Biochemist: The starting design is a nanobody against an antitoxin Xre/MbcA/ParS toxin-binding domain-containing protein from Ferrovibrio sp.

The target sequence is: MEFLQETVDILGGRTVFHRRFDTPRQFDQAVRQGLPATSIASLQLGYGIRPQSILPDSTWKRRQKAGRLSPDESDKAVRIGHVLALARHVLGDDAMVRSFLNHPHPELAGDQPVNAILSEIGAREVEAILWRIFYGLPA

The nanobody sequence is: EVQLVESGGGLVQTGGSLRLSCTASGSISRFFGMGWYRQVPGTQYELVAGIHRSGSTKYEDSVKGRFTISRDNAKNTLYLQMNSLKPEDTGMYYCAGTLKESFERSWGQGTQVTVSS

Computed backbone of the complex, before any changes:
């Protein structure tokens, strides 16, 4: 429903989390405790989303040393991962997802989805675009 | 550029059936998803039914169980089978889809469906 398993996989899956999450509540509990910092590295490796787009560079260096994100940073990573999980579902493969992320979009006033997903409002706009693509909906 | 052309609309009595067709000028495999939309004059467009290239479908609640969306990839045609038609189904019906190569939407000119009491 919320693409829980796909979101977890995009954030690094078993390599990052060393467990499975059977319910959204279990994953939410992990978010509240702080996700492994490598979950952000997974976004960069998979989709070219730089950690510096998510949190300041000095903070990122500290999080890499500590091994964990803050709850707020974790929630942002999950929001981005969820949009990417939806994109994968709609578009069919990661190559198409990367193409979509970098393609300026009229419904985003010419902005790229990769930039828009970094804010809550922008992430919701991108999700709406993806659902319109999925069912062939007009804007 | 792919053009979509709707056909199959017309005048039908309450309880009747119609089958709408939407023929693409190219391969319908070029779309991520396609759907049927309707508009009653003076209202916003509403989704009637959608189908994703995976085969997943979605129906507006008021048509669920009465309408069936389907596609024939060999004929490059999207269908909407409309059964048990009601006067409130009256409207202009449009076919639309999103192209894989551009993420832009292609939209037909529409076909009128009129359901008389």
């Amino acid at each position: 429903m919320e693409f829980l398993q796909e979101t977890v996989d995009i954030l690094g899956g078993r390599t990052v989390f060393h467990r499975r999450f059977d319910t959204p509540r279990q994953f939410d509990q992990a978010v509240r405790q702080g996700l492994p910092a490598t979950s952000i590295a997974s976004l960069q490796l998979g989709y070219g989303i730089r950690p510096q787009s998510i949190l300041p560079d000095s903070t990122w260096k500290r999080r890499q040393k500590a091994g964990r994100l803050s709850p707020d940073e974790s929630d942002k990573a999950v929001r981005i991962g969820h949009v990417l999980a939806l994109a994968r579902h709609v578009l069919g493969d990661d190559a198409m997802v990367r193409s979509f992320l970098n393609h300026p979009h009229p419904e985003l006033a010419g902005d790229q989805p990769v930039n828009a997903i970094l804010s809550e409002i922008g992430a919701r706009e991108v999700e709406a675009i993806l659902w319109r693509i999925f069912y062939g909906l007009p804007a | 550029e792919v053009q979509l052309v709707e056909s199959g609309g017309g005048l039908v009595q309450t309880g009747g059936s119609l089958r709408l067709s939407c023929t693409a000028s190219g391969s319908i495999s070029r779309f991520f998803g396609m759907g049927w939309y309707r508009q009653v004059p003076g209202t916003q467009y509403e989704l009637v039914a959608g189908i994703h290239r995976s085969g997943s479908t979605k129906y507006e609640d008021s048509v669920k169980g009465r309408f069936t969306i389907s596609r024939d990839n060999a004929k490059n045609t999207l269908y909407l089978q409309m059964n048990s038609l009601k006067p409130e189904d009256t409207g202009m019906y449009y076919c639309a889809g999103t192209l894989k190569e551009s993420f832009e939407r292609s939209w037909g000119q529409g076909t009128q469906v009129t359901v008389s009491s």

How does it sit?

Structural biologist: All structures and outcomes here are predictions, with no measurements behind them. Numbering runs sequentially along each chain. The binder's Phe32 in CDR1 and Phe103 in CDR3 cover a largely hydrophobic target patch including Leu91, Met96, Phe100 and Ile133. CDR2 meets target Val90, Leu91, Phe134 and Tyr135, while framework residues Tyr37 and Leu47 lie against the target's C-terminal tail.

Biochemist: Binder Phe103 rests against target Met96, Ser99, Phe100 and His103. What does F103M do?

Structural biologist: Predicted binding is weaker, and the variant cannot be placed reliably. A flexible methionine probably fills this patch less well than an aromatic ring.

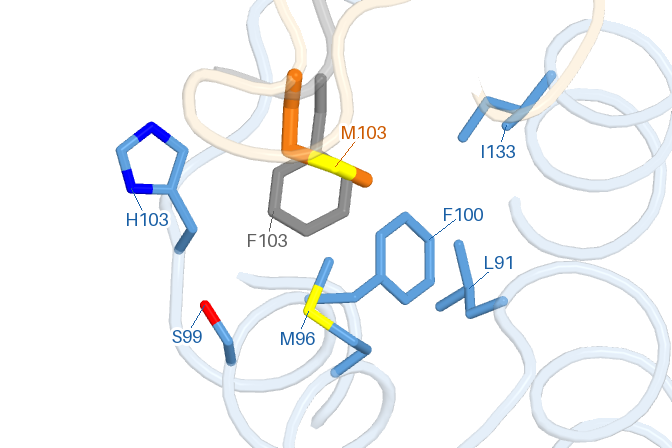
F103M is shown near target Met96, Phe100 and His103, with the old side chain gray, the new one orange and target residues blue. In every panel, a dashed line is a polar contact in that particular model; the text counts only contacts that most of the models share.

Biochemist: Binder His52 hydrogen-bonds to the target's Val90 backbone and touches Phe134. What about H52F?

Structural biologist: It comes out about level. Phenylalanine contacts both residues without the hydrogen bond, so nonpolar packing may compensate. Nearby, binder Arg53 switches its hydrogen bond from the target's Leu91 backbone to Val90's.

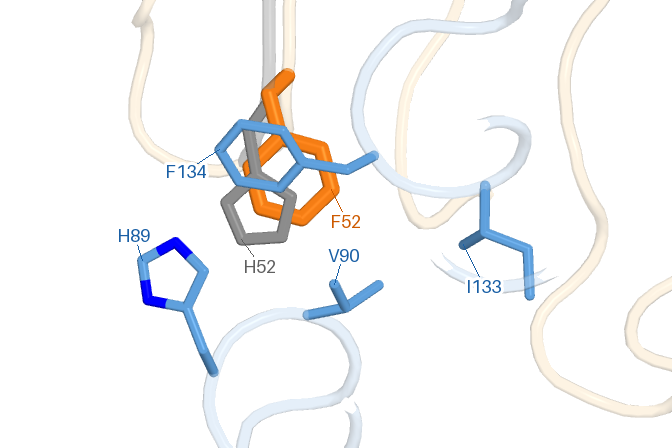
H52F is shown with target Val90 and Phe134.

Biochemist: Binder Arg105, in CDR3, only grazes target Arg132, Ile133 and Leu137. How does R105V fare?

Structural biologist: The prediction hardly moves. Valine settles against target Gly136, Leu137 and Pro138, apparently for little net benefit.

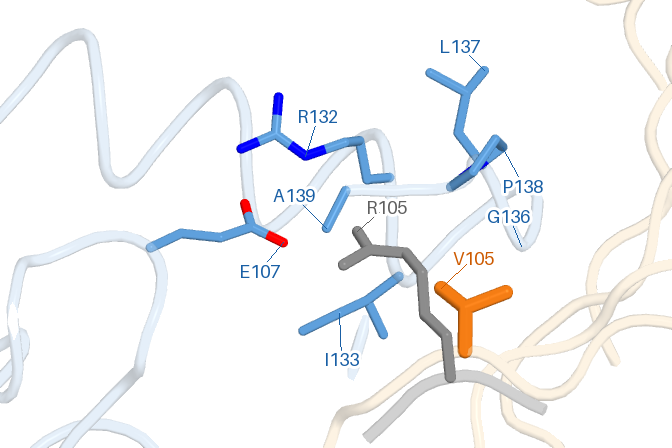
R105V is shown with target Gly136, Leu137 and Pro138.

Biochemist: And G97K, at a CDR3 glycine with no consistent target contact?

Structural biologist: It underperforms in silico, with no dependable binding pose. A long, charged side chain may crowd the base of the loop.

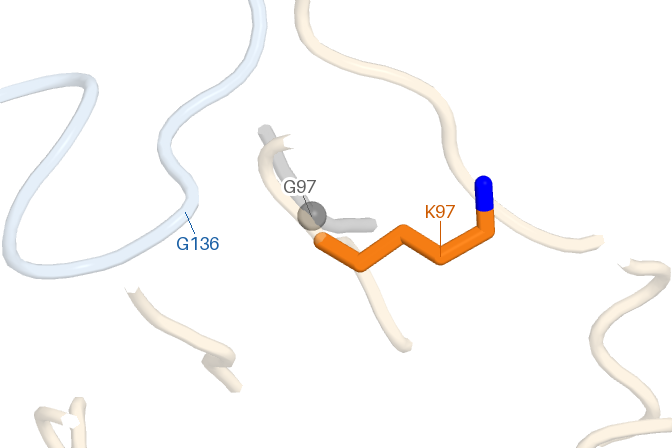
G97K is shown with target Gly136.

Biochemist: What if the loosely engaged binder Arg105 becomes neutral but stays polar, with R105Q?

Structural biologist: Predicted binding is much the same. Glutamine touches target Pro138, and the charge seems dispensable.

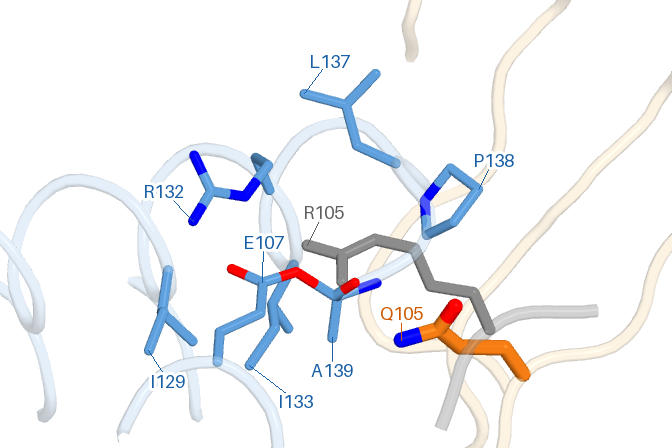
R105Q is shown with target Arg132 and Pro138.

Biochemist: And replacing that arginine while keeping its charge, with R105K?

Structural biologist: That is a computed tie. Lysine also reaches target Pro138, and the position appears tolerant. The starting nanobody remains the best design so far.

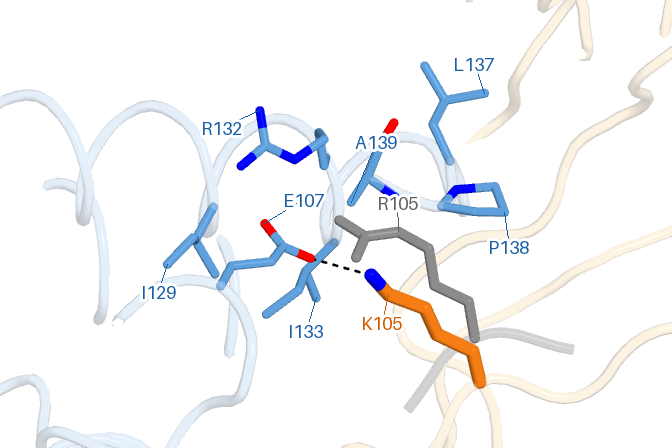
R105K is shown with target Arg132 and Pro138.

Biochemist: Binder Gly35, in CDR1, makes no lasting target contact. What comes of G35N?

Structural biologist: The modelled interface improves, and the mutation is kept. Asparagine hydrogen-bonds to the target's Tyr135 backbone and lies against Gly136. Its short polar side chain probably bridges a gap that glycine leaves open.

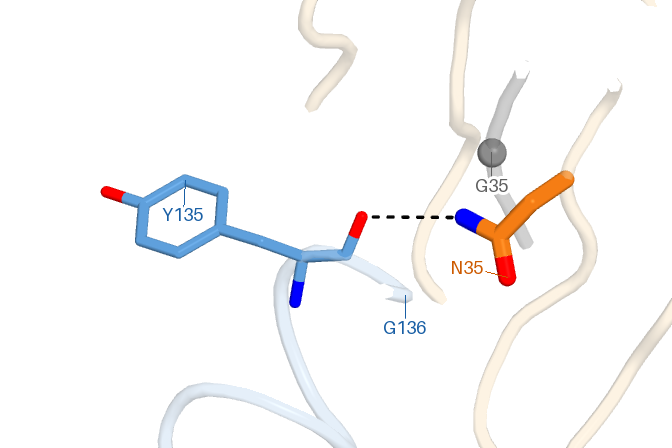
G35N is shown with target Tyr135 and Gly136.

Biochemist: In that design, CDR2's Arg53 just brushes the target from Arg88 to Gly92. What does R53I do?

Structural biologist: It brings a predicted gain and is carried forward. Isoleucine has no stable target contact, so the cause is unclear. Removing a positive charge near target Arg88 may help, as may new contacts from binder Leu47 to target Gly136 and binder Arg105 to target Arg132.

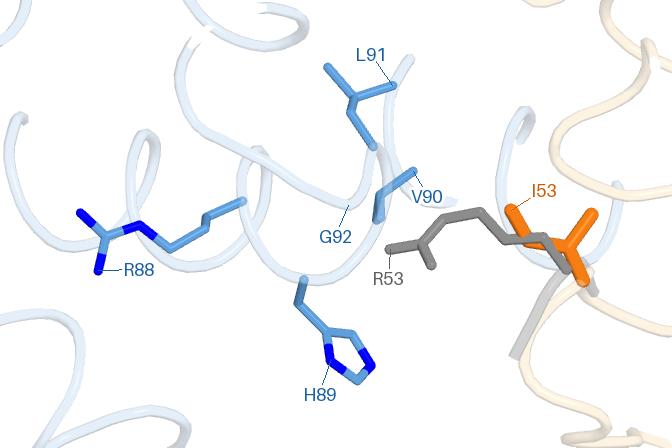
R53I is shown with target Arg88 through Gly92.

Biochemist: CDR3's Thr98 sits against target Ile133. What about T98S?

Structural biologist: It is computed to be favorable and joins G35N and R53I in the best design so far. Serine keeps the contact, and binder Gly33 gains a backbone-to-backbone hydrogen bond with target Ile133. Dropping the methyl group may let the chains approach more closely.

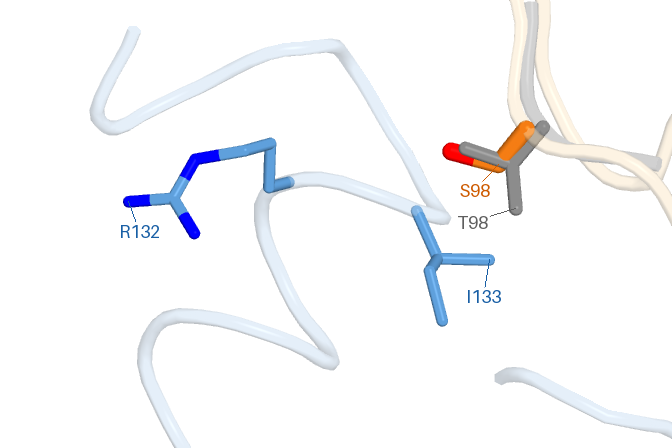
T98S is shown with target Arg132 and Ile133.

Biochemist: Binder Asn35 now nestles against target Tyr135 and Gly136. What happens on reverting it, with N35G?

Structural biologist: There is a large predicted loss. Glycine only skims Tyr135, binder Leu47 and Ser56 lose contacts, and binder Tyr37 changes partners along the tail. This suggests that asparagine helps seat that whole stretch.

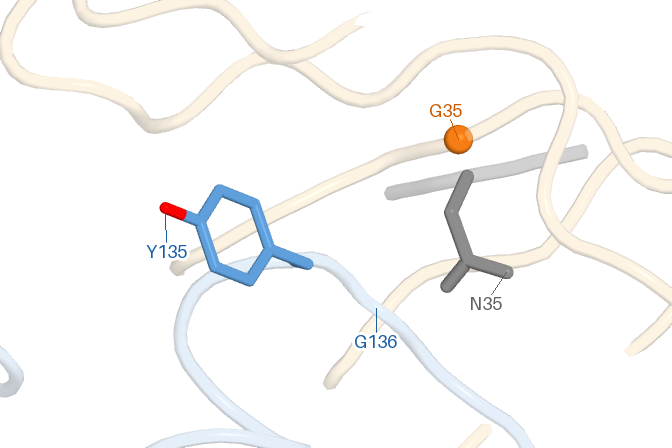
N35G is shown with target Tyr135 and Gly136.

Biochemist: CDR3's Lys100 makes only glancing contact with target Met96. How does K100V compare?

Structural biologist: Predicted binding is far weaker. Valine is similarly peripheral, and binder Tyr37 loses target Ala139, which hardly explains so large an effect.

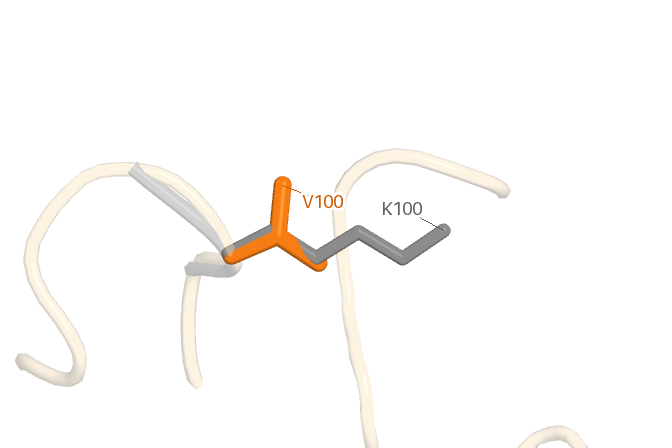
K100V is shown with no target residue close enough to draw.

Biochemist: And K100G, at the same lysine beside target Met96?

Structural biologist: It underperforms badly in silico, and its placement is uncertain. Lysine may support the loop's shape or supply a useful charge, in ways that neither valine nor glycine can.

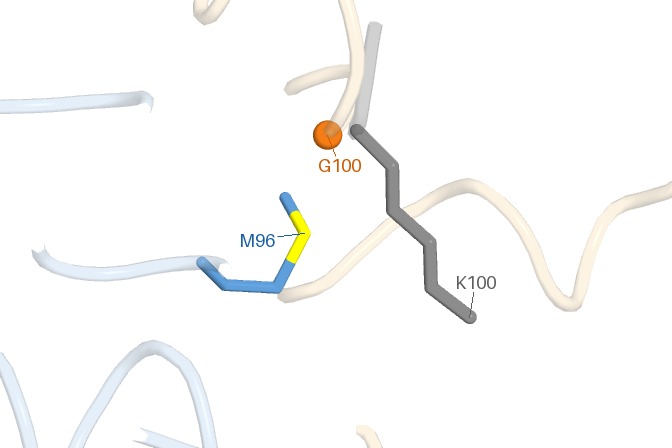
K100G is shown with target Met96.

Biochemist: Binder His52 still bonds to the target's Val90 backbone and touches Phe134. What does H52D do?

Structural biologist: The modelled interface deteriorates sharply. Aspartate keeps Phe134 but loses the hydrogen bond, the pose shifts, and binder Gly33 loses its bond too. Since phenylalanine is tolerated in the starting design, the likelier problem is a small, charged group against a nonpolar surface.

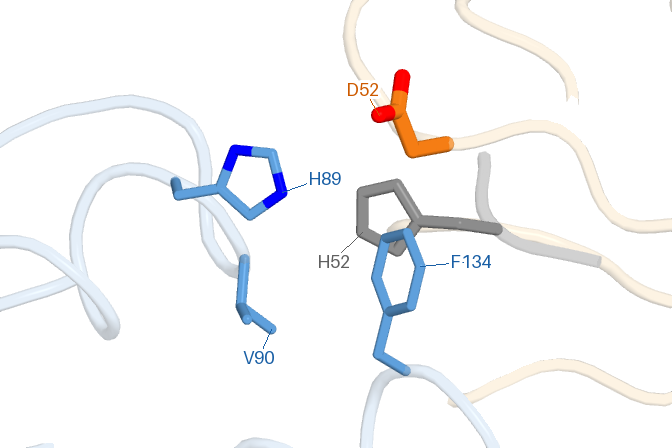
H52D is shown with target His89, Val90 and Phe134.

Biochemist: What about G33F, where the CDR1 backbone hydrogen-bonds to target Ile133?

Structural biologist: It is computed to be strongly unfavorable, and no trustworthy pose emerges. There is probably no room for a ring where the backbones meet.

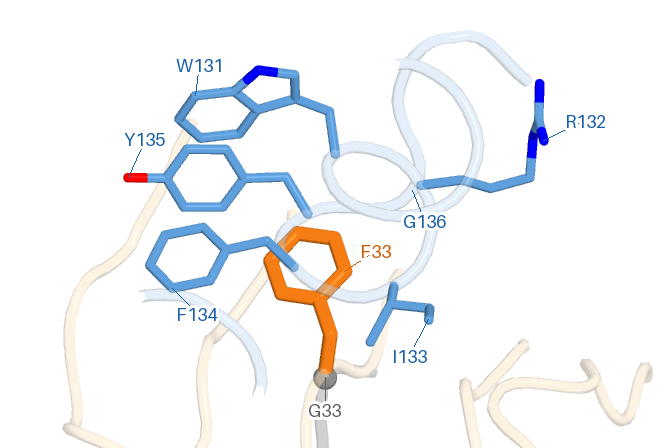
G33F is laid onto the earlier design's pose, beside target Trp131 through Gly136.

Biochemist: And G33V, a smaller side chain at that same backbone contact?

Structural biologist: That gives a large predicted loss, again without a reliable pose. The site seems to need glycine's size or backbone flexibility.

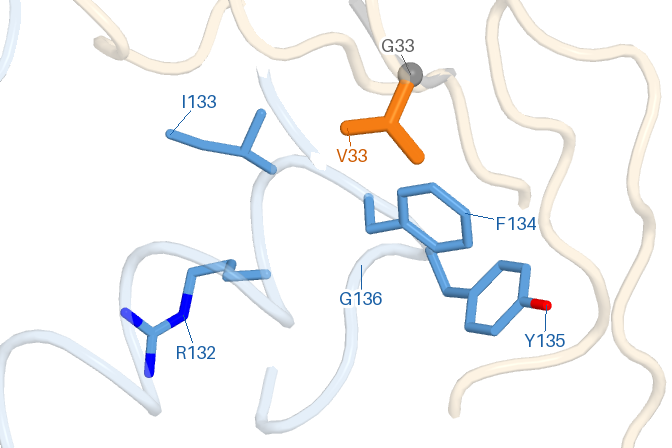
G33V is laid onto the earlier design's pose, beside target Arg132 through Gly136.

Biochemist: CDR2's Ile51 scarcely reaches target Phe134. What does I51V change?

Structural biologist: Predicted binding is essentially unchanged, and isoleucine stays. Valine's contact is just as marginal, so the extra carbon probably matters little.

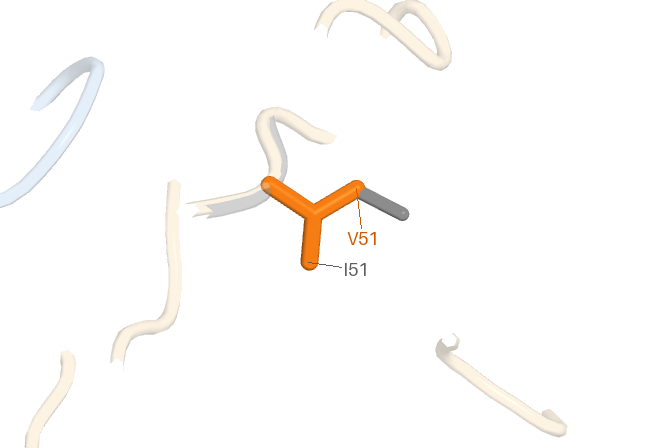
I51V is shown with no target residue close enough to draw.

Biochemist: Which design is best overall?

Structural biologist: The one carrying G35N, R53I and T98S, which far outperforms the start in silico and has a confidently modelled interface.

Its sequence is: EVQLVESGGGLVQTGGSLRLSCTASGSISRFFGMNWYRQVPGTQYELVAGIHISGSTKYEDSVKGRFTISRDNAKNTLYLQMNSLKPEDTGMYYCAGSLKESFERSWGQGTQVTVSS

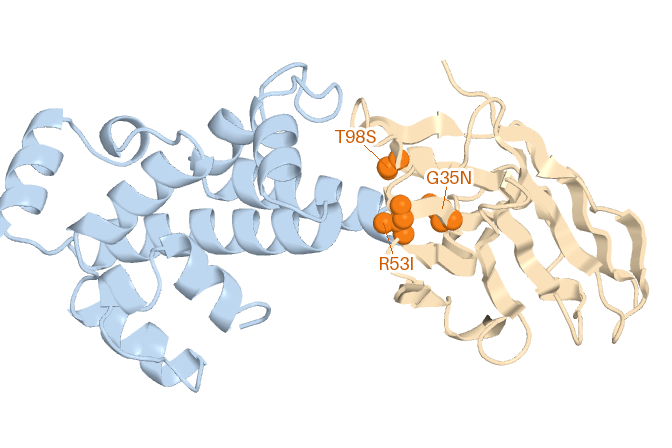
The final complex is shown with the target pale blue, the binder pale orange and the side chains changed by G35N, R53I and T98S as orange spheres.

Biochemist: So what does this target want from a binder?

Structural biologist: The predictions favor aromatic cover for the target patch around Leu91 and Met96, supplied by binder Phe32 and Phe103, and a close fit along the target from Ile133 to Ala139. On the binder, that fit involves glycine at 33, asparagine at 35 and a small serine at 98, with Tyr37, Leu47, Ser56 and Lys58 alongside. They also favor a ring at binder position 52, isoleucine over arginine at 53 and lysine at 100, while 105 accepts varied side chains, at least in the starting design. They argue against added bulk at 33, glycine at 35, aspartate at 52, lysine at 97, valine or glycine at 100 and methionine at 103.